User: Which surface of the target, a DUF4440 domain-containing protein from Bacteroidota, does this nanobody cover?

Target: MSSIILNEQKILDIENQLREAMQKSDVGILDQLLHDDLLFVLSDGEVITKEMDLETHRSGNLVLEEITSSIDSVKQIGENVVVTLSSKIKGKMLEQNFEGNFRYLRVWKMFDGQLKVIAGSCVAI

Starting nanobody: QVQLVESGGGLVQAGGSLRLSCAASGFTSFIINLAWYRQAPGKEREWVAAIITYFDIIKYADSVKGRFTISRDNAKNTVYLQMNSLKPEDTAVYYCYVLSGGEYWGQGTQVTVSA

Modelled complex:
Amino acid sequence: MSSIILNEQKILDIENQLREAMQKSDVGILDQLLHDDLLFVLSDGEVITKEMDLETHRSGNLVLEEITSSIDSVKQIGENVVVTLSSKIKGKMLEQNFEGNFRYLRVWKMFDGQLKVIAGSCVAI
Amino acid sequence: QVQLVESGGGLVQAGGSLRLSCAASGFTSFIINLAWYRQAPGKEREWVAAIITYFDIIKYADSVKGRFTISRDNAKNTVYLQMNSLKPEDTAVYYCYVLSGGEYWGQGTQVTVSA
Repeated sequence: MSSIILNEQKILDIENQLREAMQKSDVGILDQLLHDDLLFVLSDGEVITKEMDLETHRSGNLVLEEITSSIDSVKQIGENVVVTLSSKIKGKMLEQNFEGNFRYLRVWKMFDGQLKVIAGSCVAI
Repeated sequence: QVQLVESGGGLVQAGGSLRLSCAASGFTSFIINLAWYRQAPGKEREWVAAIITYFDIIKYADSVKGRFTISRDNAKNTVYLQMNSLKPEDTAVYYCYVLSGGEYWGQGTQVTVSA
């Protein structure tokens, strides 16, 4: 990835695609954007896999109705792109409305011309 | 085998406190939601409190805000409901609820609050 192309607009675009897929619970697009071996650390310290994240969206029991994000930093480190961002999220879990603010860190890597998330974390702010 | 074991119910005077426990075991899927529901005689089961584990967010029904506290002990896979300043209107069977690849309910524990 690093030796091919990195520009800020490409990272903004892929982060927007991910945000839209999460907001729509688009499991097909999420499957394309998340690496099969992804590990993600949630705000409570639990570690989830790609399939666990897809199952959460597929079930429809957690709905992310509004996601407003701002990228905080983008750093290319070798073949990886590390992104930090802040998100305000409003959603619903089993008829209970919720909202919160979160800082995400995501690591993107290029695989055969496609950027995929290989690691990340989310903390409440 | 998935099991939810509730305890801590009983009879208490108005203004008193009770602590409900729910020990969860046998889950192999990610737990998305941990909650307490209650059902008063002749009424539908209603939501009381929940932990949205994906974001570590805690929510309460308006009727119990400030009086009830939900918590969990991850080491013991146990969910608690601390109920303070109990009112006769809190009288109900309280059910532990877990969402994890499906919905799972405990058998319920009776809470009775006398005037």

Model: It covers a largely hydrophobic patch of helices and strands, including target Leu42, Leu62, Met93, Phe98 and Phe102, with acidic Asp44 and Asp53 alongside. All three CDRs and some framework residues make contact. Numbering is sequential along each chain. The structures and outcomes here are predictions from modeled complexes, not measurements.

User: What does I52L+F55Y do?

Model: The predicted effect is strongly negative. In CDR2, Ile52 lies against target Met93 and Phe98, while Phe55 sits among target Leu62, Leu64, Ile89, Phe98 and Phe102. A hydroxyl may be unwelcome in those oily surroundings, but the design has no reliable pose, and either substitution could be responsible.

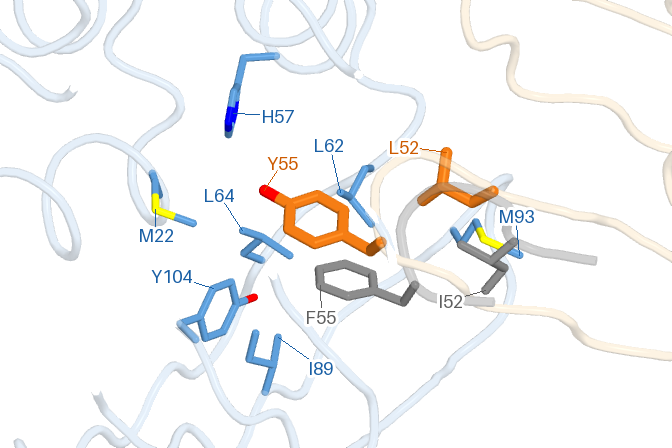
F55Y and I52L near target Leu62, Ile89 and Met93, with old side chains gray, new ones orange and target residues blue. Each close-up shows one of several predicted models, with close polar atoms joined by dashes; a bond that most other predictions lack is treated as absent in the text.

User: And F30Y+Y54E?

Model: This pair has a large negative predicted effect, leaving the binder's placement uncertain. Binder Tyr54 normally rests on target Leu42, Thr56 and Leu62 and hydrogen-bonds to Asp53, which glutamate would probably repel. The substitution at CDR1 Phe30 cannot be judged separately.

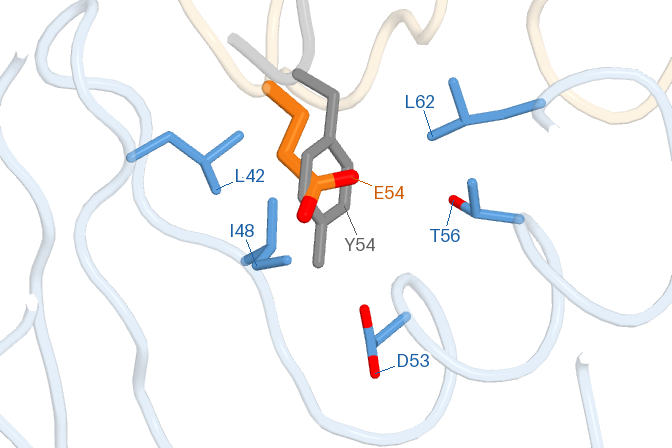
Y54E beside target Leu42, Asp53 and Leu62.

User: How does T53S+F55T fare?

Model: The prediction is sharply negative, with no dependable pose. Binder Thr53 only grazes target Leu42 and Asp44, so the likelier cause is exchanging Phe55's large hydrophobic ring for a small polar side chain.

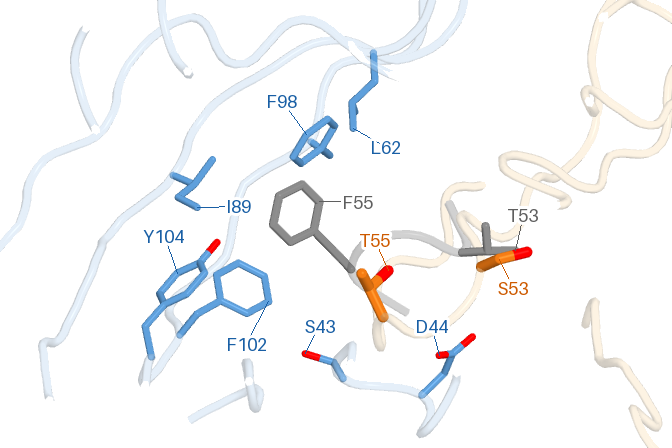
F55T and T53S laid onto the parent's pose, near target Asp44, Leu62 and Phe102.

User: What about S29T+I52V+Y54R?

Model: Its predicted effect is strongly negative, and the complex is unresolved. Binder Ser29 has no steady contact to lose. However, valine shortens the side chain facing target Met93 and Phe98, and arginine, despite complementing target Asp53 in charge, may not replace tyrosine's ring packing.

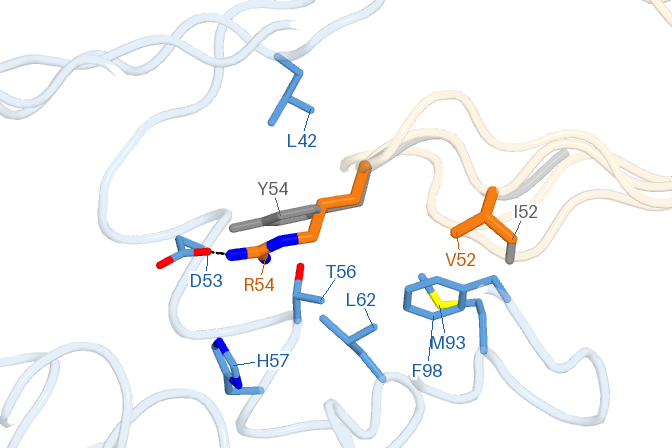
Y54R and I52V with target Asp53, Met93 and Phe98.

User: What happens with Y54N+F55A+I57Y?

Model: A large negative effect is predicted. The neighboring CDR2 rings both disappear, while Ile57, which contacts target Phe98 and Phe102, becomes bulkier. Lost hydrophobic packing is a plausible cause, though no trustworthy pose shows it.

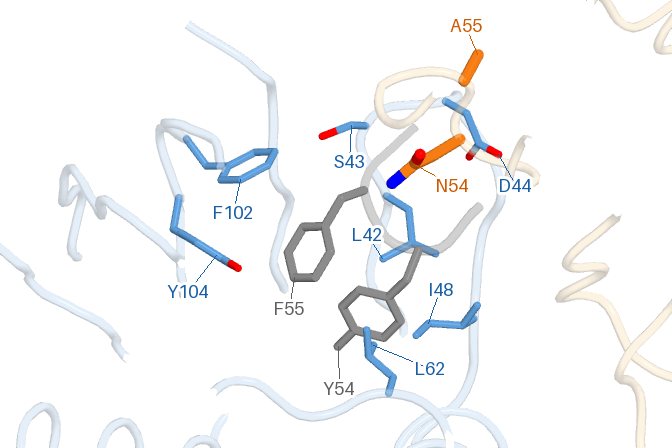
Y54N and F55A laid onto the parent's pose, near target Leu42, Leu62 and Phe102.

User: And F55L+I57R+Y97K?

Model: The predicted effect is heavily negative, without a settled pose. Charges replace binder Ile57, beside the target's phenylalanines, and CDR3 Tyr97, against target Leu94. Those nonpolar partners probably suit charges poorly, and leucine may underfill the space left by binder Phe55.

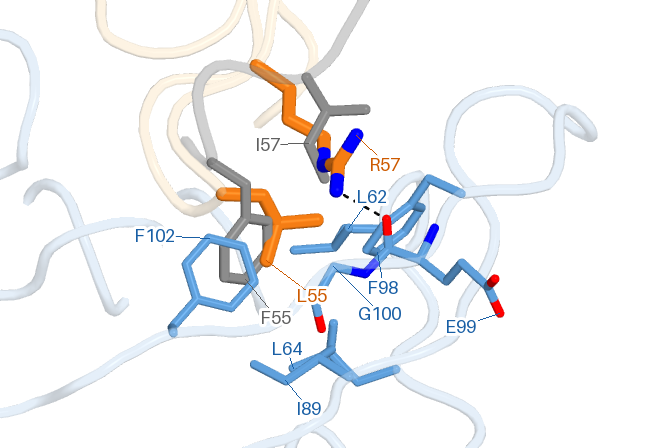
F55L and I57R near target Leu62, Phe98 and Phe102.

User: What does F30Y+I32E+D56G do?

Model: The predicted effect is positive, and this design becomes the parent sequence. In CDR1, Tyr30 keeps phenylalanine's contacts with target Leu42, Ile48 and Met52 and adds Thr56. Glu32 stays against target Thr56 but trades Met93 packing for a hydrogen bond to Ser59, which may suit this polar stretch of helix. In CDR2, Gly56 gives up most contact with target Ser43 and Asp44. No substitution can be credited alone.

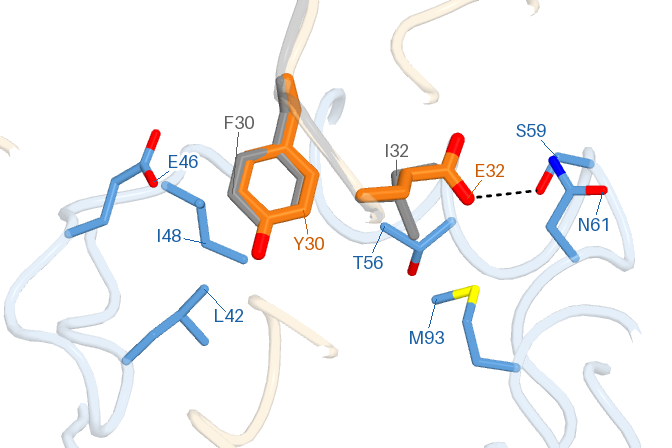
F30Y and I32E with target Ile48, Thr56 and Ser59.

User: How about E32I+Y54W?

Model: Against the new parent sequence, the prediction is strongly negative, and the binder cannot be placed reliably. Isoleucine cannot hydrogen-bond to target Ser59, and tryptophan may be the wrong shape to reproduce tyrosine's bond to target Asp53.

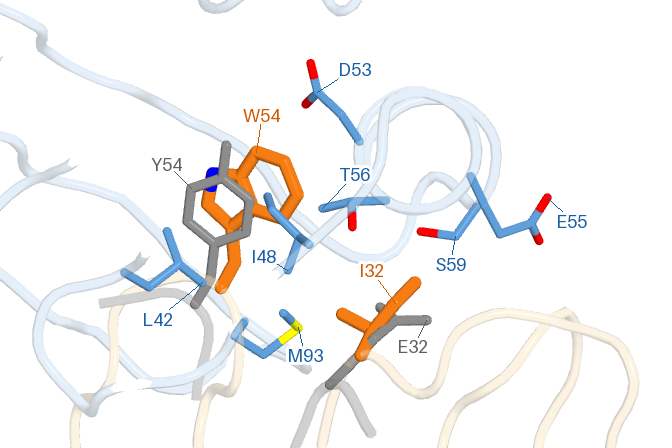
Y54W and E32I near target Asp53, Thr56 and Ser59.

User: And Y30E+T53R+L99M?

Model: These have a large negative predicted effect and yield no credible pose. Glutamate puts charge where binder Tyr30 meets hydrophobic residues, and arginine may crowd CDR2. Methionine also alters the CDR3 side chain facing target Asn61 and Leu94.

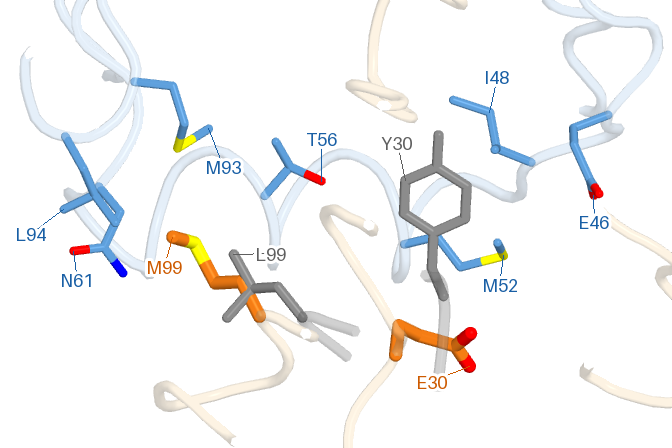
Y30E and L99M near target Ile48, Met52 and Leu94.

User: What comes of Y30I+E32T+I52L?

Model: The predicted effect is very negative, with the binding geometry undetermined. CDR1 loses a ring and the glutamate that reaches target Ser59, while leucine reshapes the contact with target Met93 and Phe98. Hydrophobicity alone may not be enough at binder positions 30 and 52.

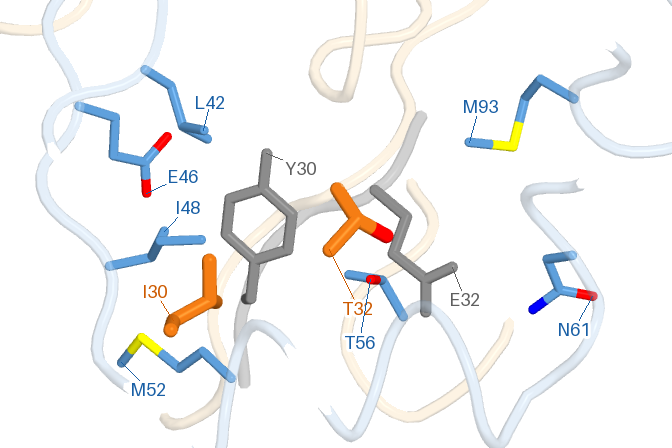
Y30I and E32T laid onto the parent's pose, near target Ile48, Met52 and Thr56.

User: What about Y30F+E32I+E103D?

Model: The prediction is negative. Binder Phe30 loses target Thr56, and Ile32 regains target Met93 at the cost of the Ser59 bond. CDR3 position 103 has no steady contact either way, which suggests that the CDR1 reversions are responsible.

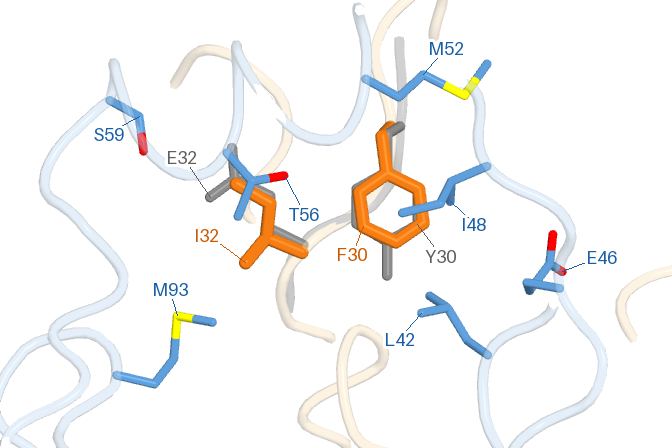
Y30F and E32I with target Thr56, Ser59 and Met93.

User: How does E32Q+N33V+Y54K do?

Model: It has a negative predicted effect. Binder Lys54 forms a salt bridge with target Asp53 and keeps Leu62, but loses the ring's packing against Leu42 and Ile48. In CDR1, Gln32 hydrogen-bonds to target Thr56 instead of Ser59, and Val33 adds target Leu94. The new contacts apparently fail to offset the losses.

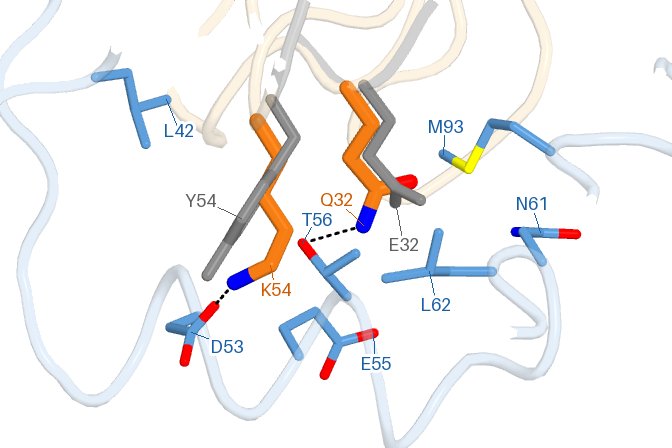
Y54K and E32Q near target Asp53, Thr56 and Leu62.

User: And I52F+L99A?

Model: The predicted effect is roughly neutral, so the parent sequence stays. Binder Phe52 retains target Met93 and Phe98 and reaches Leu94, which binder position 99 releases on becoming alanine. CDR1 also gains and loses contacts, so the changes may cancel.

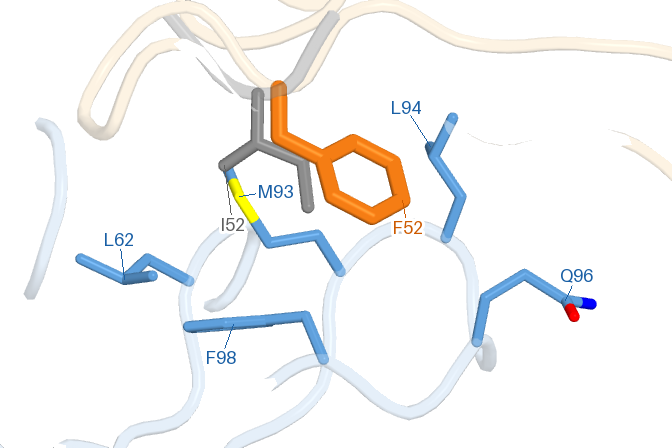
I52F with target Met93, Leu94 and Phe98.

User: What does S29G+K59I+S100A do?

Model: The prediction is positive, and all three substitutions enter the parent sequence. In CDR2, Ile59 gives up lysine's hydrogen bond to the backbone of target Asn97 but stays against Phe98, where a nonpolar side chain may fit better. Binder positions 29 and 100 make no steady contact before or after. Elsewhere, binder Phe55 gains target Cys122 and binder Glu32 loses its hydrogen bond. The contacts do not clearly explain the gain.

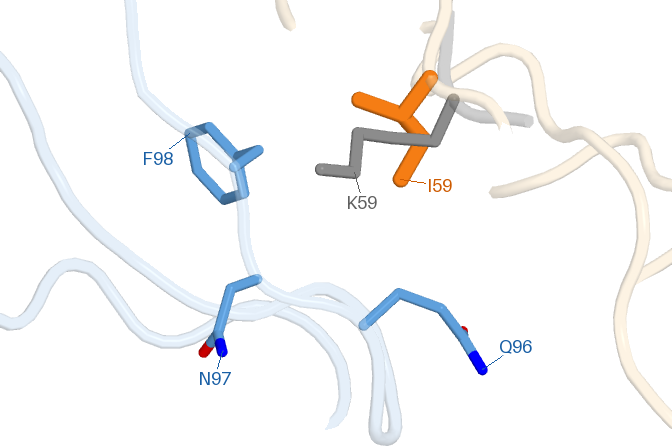
K59I beside target Gln96, Asn97 and Phe98.

User: What about T53S+Y54H?

Model: A strongly negative effect is predicted. Binder Ser53 brushes the target much as threonine does. His54 keeps the bond to target Asp53 and gains Thr56, but both it and binder Tyr30 lose target Leu42. This suggests that the hydrogen bond alone cannot stand in for tyrosine's fit.

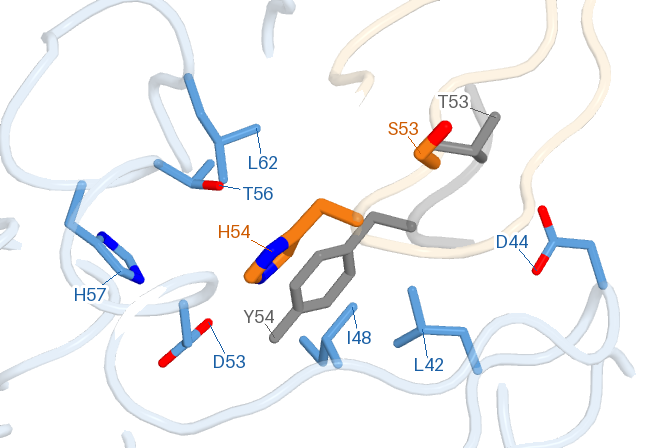
Y54H and T53S near target Leu42, Asp44 and Asp53.

User: And E32I+I59K?

Model: The predicted effect is large and negative. Binder Ile32 settles against target Met93, where glutamate makes only light contact. Lys59 recovers the bond to target Asn97 but loses Phe98, and binder Phe55 loses target Cys122. That packing may matter, though the contacts hardly account for so large a drop.

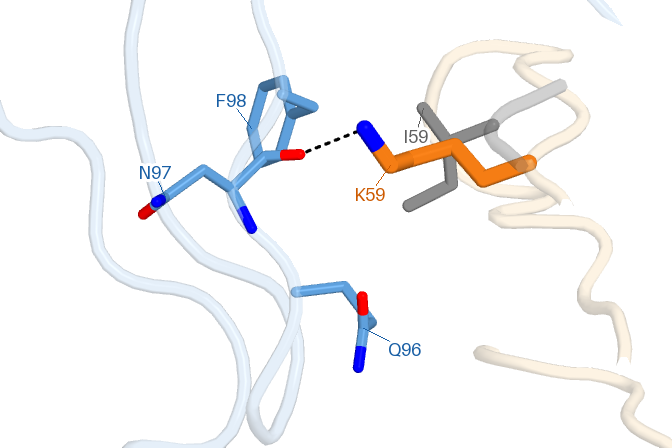
I59K beside target Gln96, Asn97 and Phe98.

User: How does G56D+Y97Q fare?

Model: Its predicted effect is positive, making it the parent sequence. Restored binder Asp56 lies against the target loop at Ser43 and Asp44, while Gln97 largely withdraws from target Leu94. Renewed loop contact may outweigh that loss and a lost hydrogen bond from binder Phe55's backbone to target Ser43, but neither substitution is isolated.

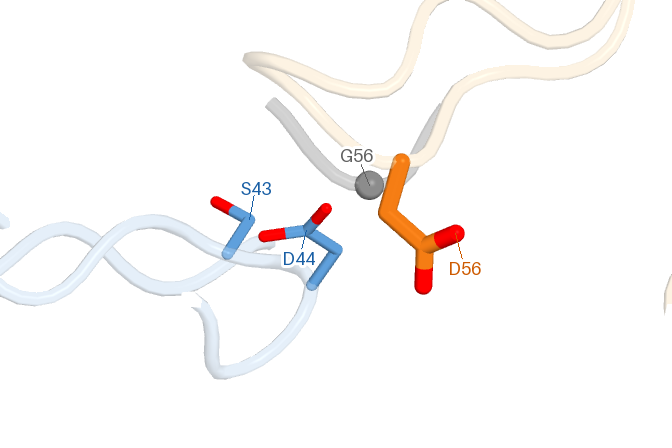
G56D beside target Ser43 and Asp44.

User: What happens with Y54H+I59F+L99I?

Model: The prediction is strongly negative. Binder His54 keeps target Leu42 and Leu62 but loses Thr56 and the Asp53 bond. Phe59 meets target Gln96 and Phe98, which isoleucine only skims in this parent, while binder Trp47 loses target Gln96 and binder Ile57 loses target Phe102. Ile99 preserves leucine's contacts. Histidine again seems a poor replacement, although the new phenyl ring may also disturb its neighbors.

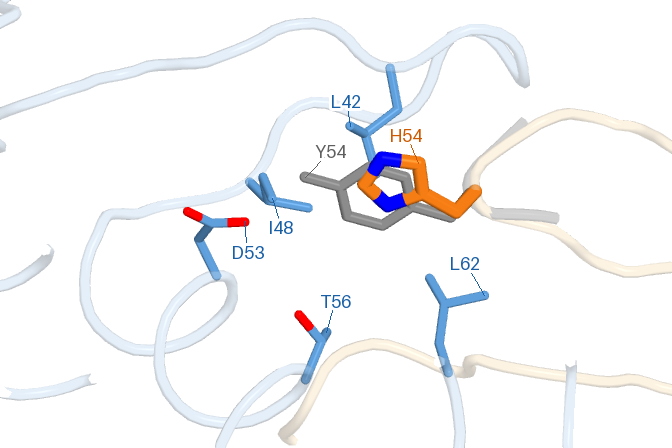
Y54H with target Leu42, Asp53 and Thr56.

User: Which design is best overall?

Model: The one carrying S29G+F30Y+I32E+K59I+Y97Q+S100A, whose predicted effect relative to the start is strongly positive.

Its sequence: QVQLVESGGGLVQAGGSLRLSCAASGFTGYIENLAWYRQAPGKEREWVAAIITYFDIIIYADSVKGRFTISRDNAKNTVYLQMNSLKPEDTAVYYCQVLAGGEYWGQGTQVTVSA

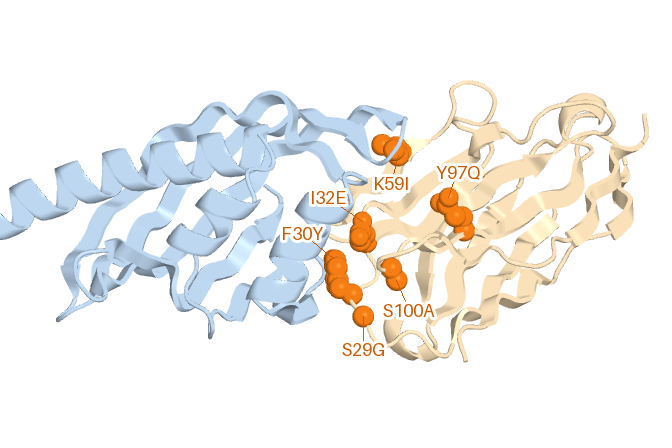
The whole final complex, with the target pale blue, the binder pale orange and side chains that differ from the start as orange spheres.

User: What does this target want from a binder?

Model: The predictions favor an aromatic, hydrophobic CDR2. Phe55 fills the patch around target Leu62, Leu64, Ile89, Phe98 and Phe102, while Tyr54 combines ring packing with a hydrogen bond to target Asp53. Nonpolar Ile52 and Ile57 flank them, covering target Met93, Phe98 and Phe102.

Around that core, they favor an aromatic residue at binder position 30, against target Leu42, Ile48 and Met52. Glutamate at binder position 32 and isoleucine at 59 accompany the better designs despite making little final contact. Binder Asp56 meets the target's Ser43 loop, framework Arg72 forms a salt bridge with target Asp44, and binder Asn33, Trp47 and Leu99 touch target Met93, Gln96 and Leu94, respectively.

The predictions argue against replacing binder Tyr54 or Phe55, even with other rings, and against charge at binder positions 30 and 57. Because every design combines substitutions, these preferences for single positions remain inferences.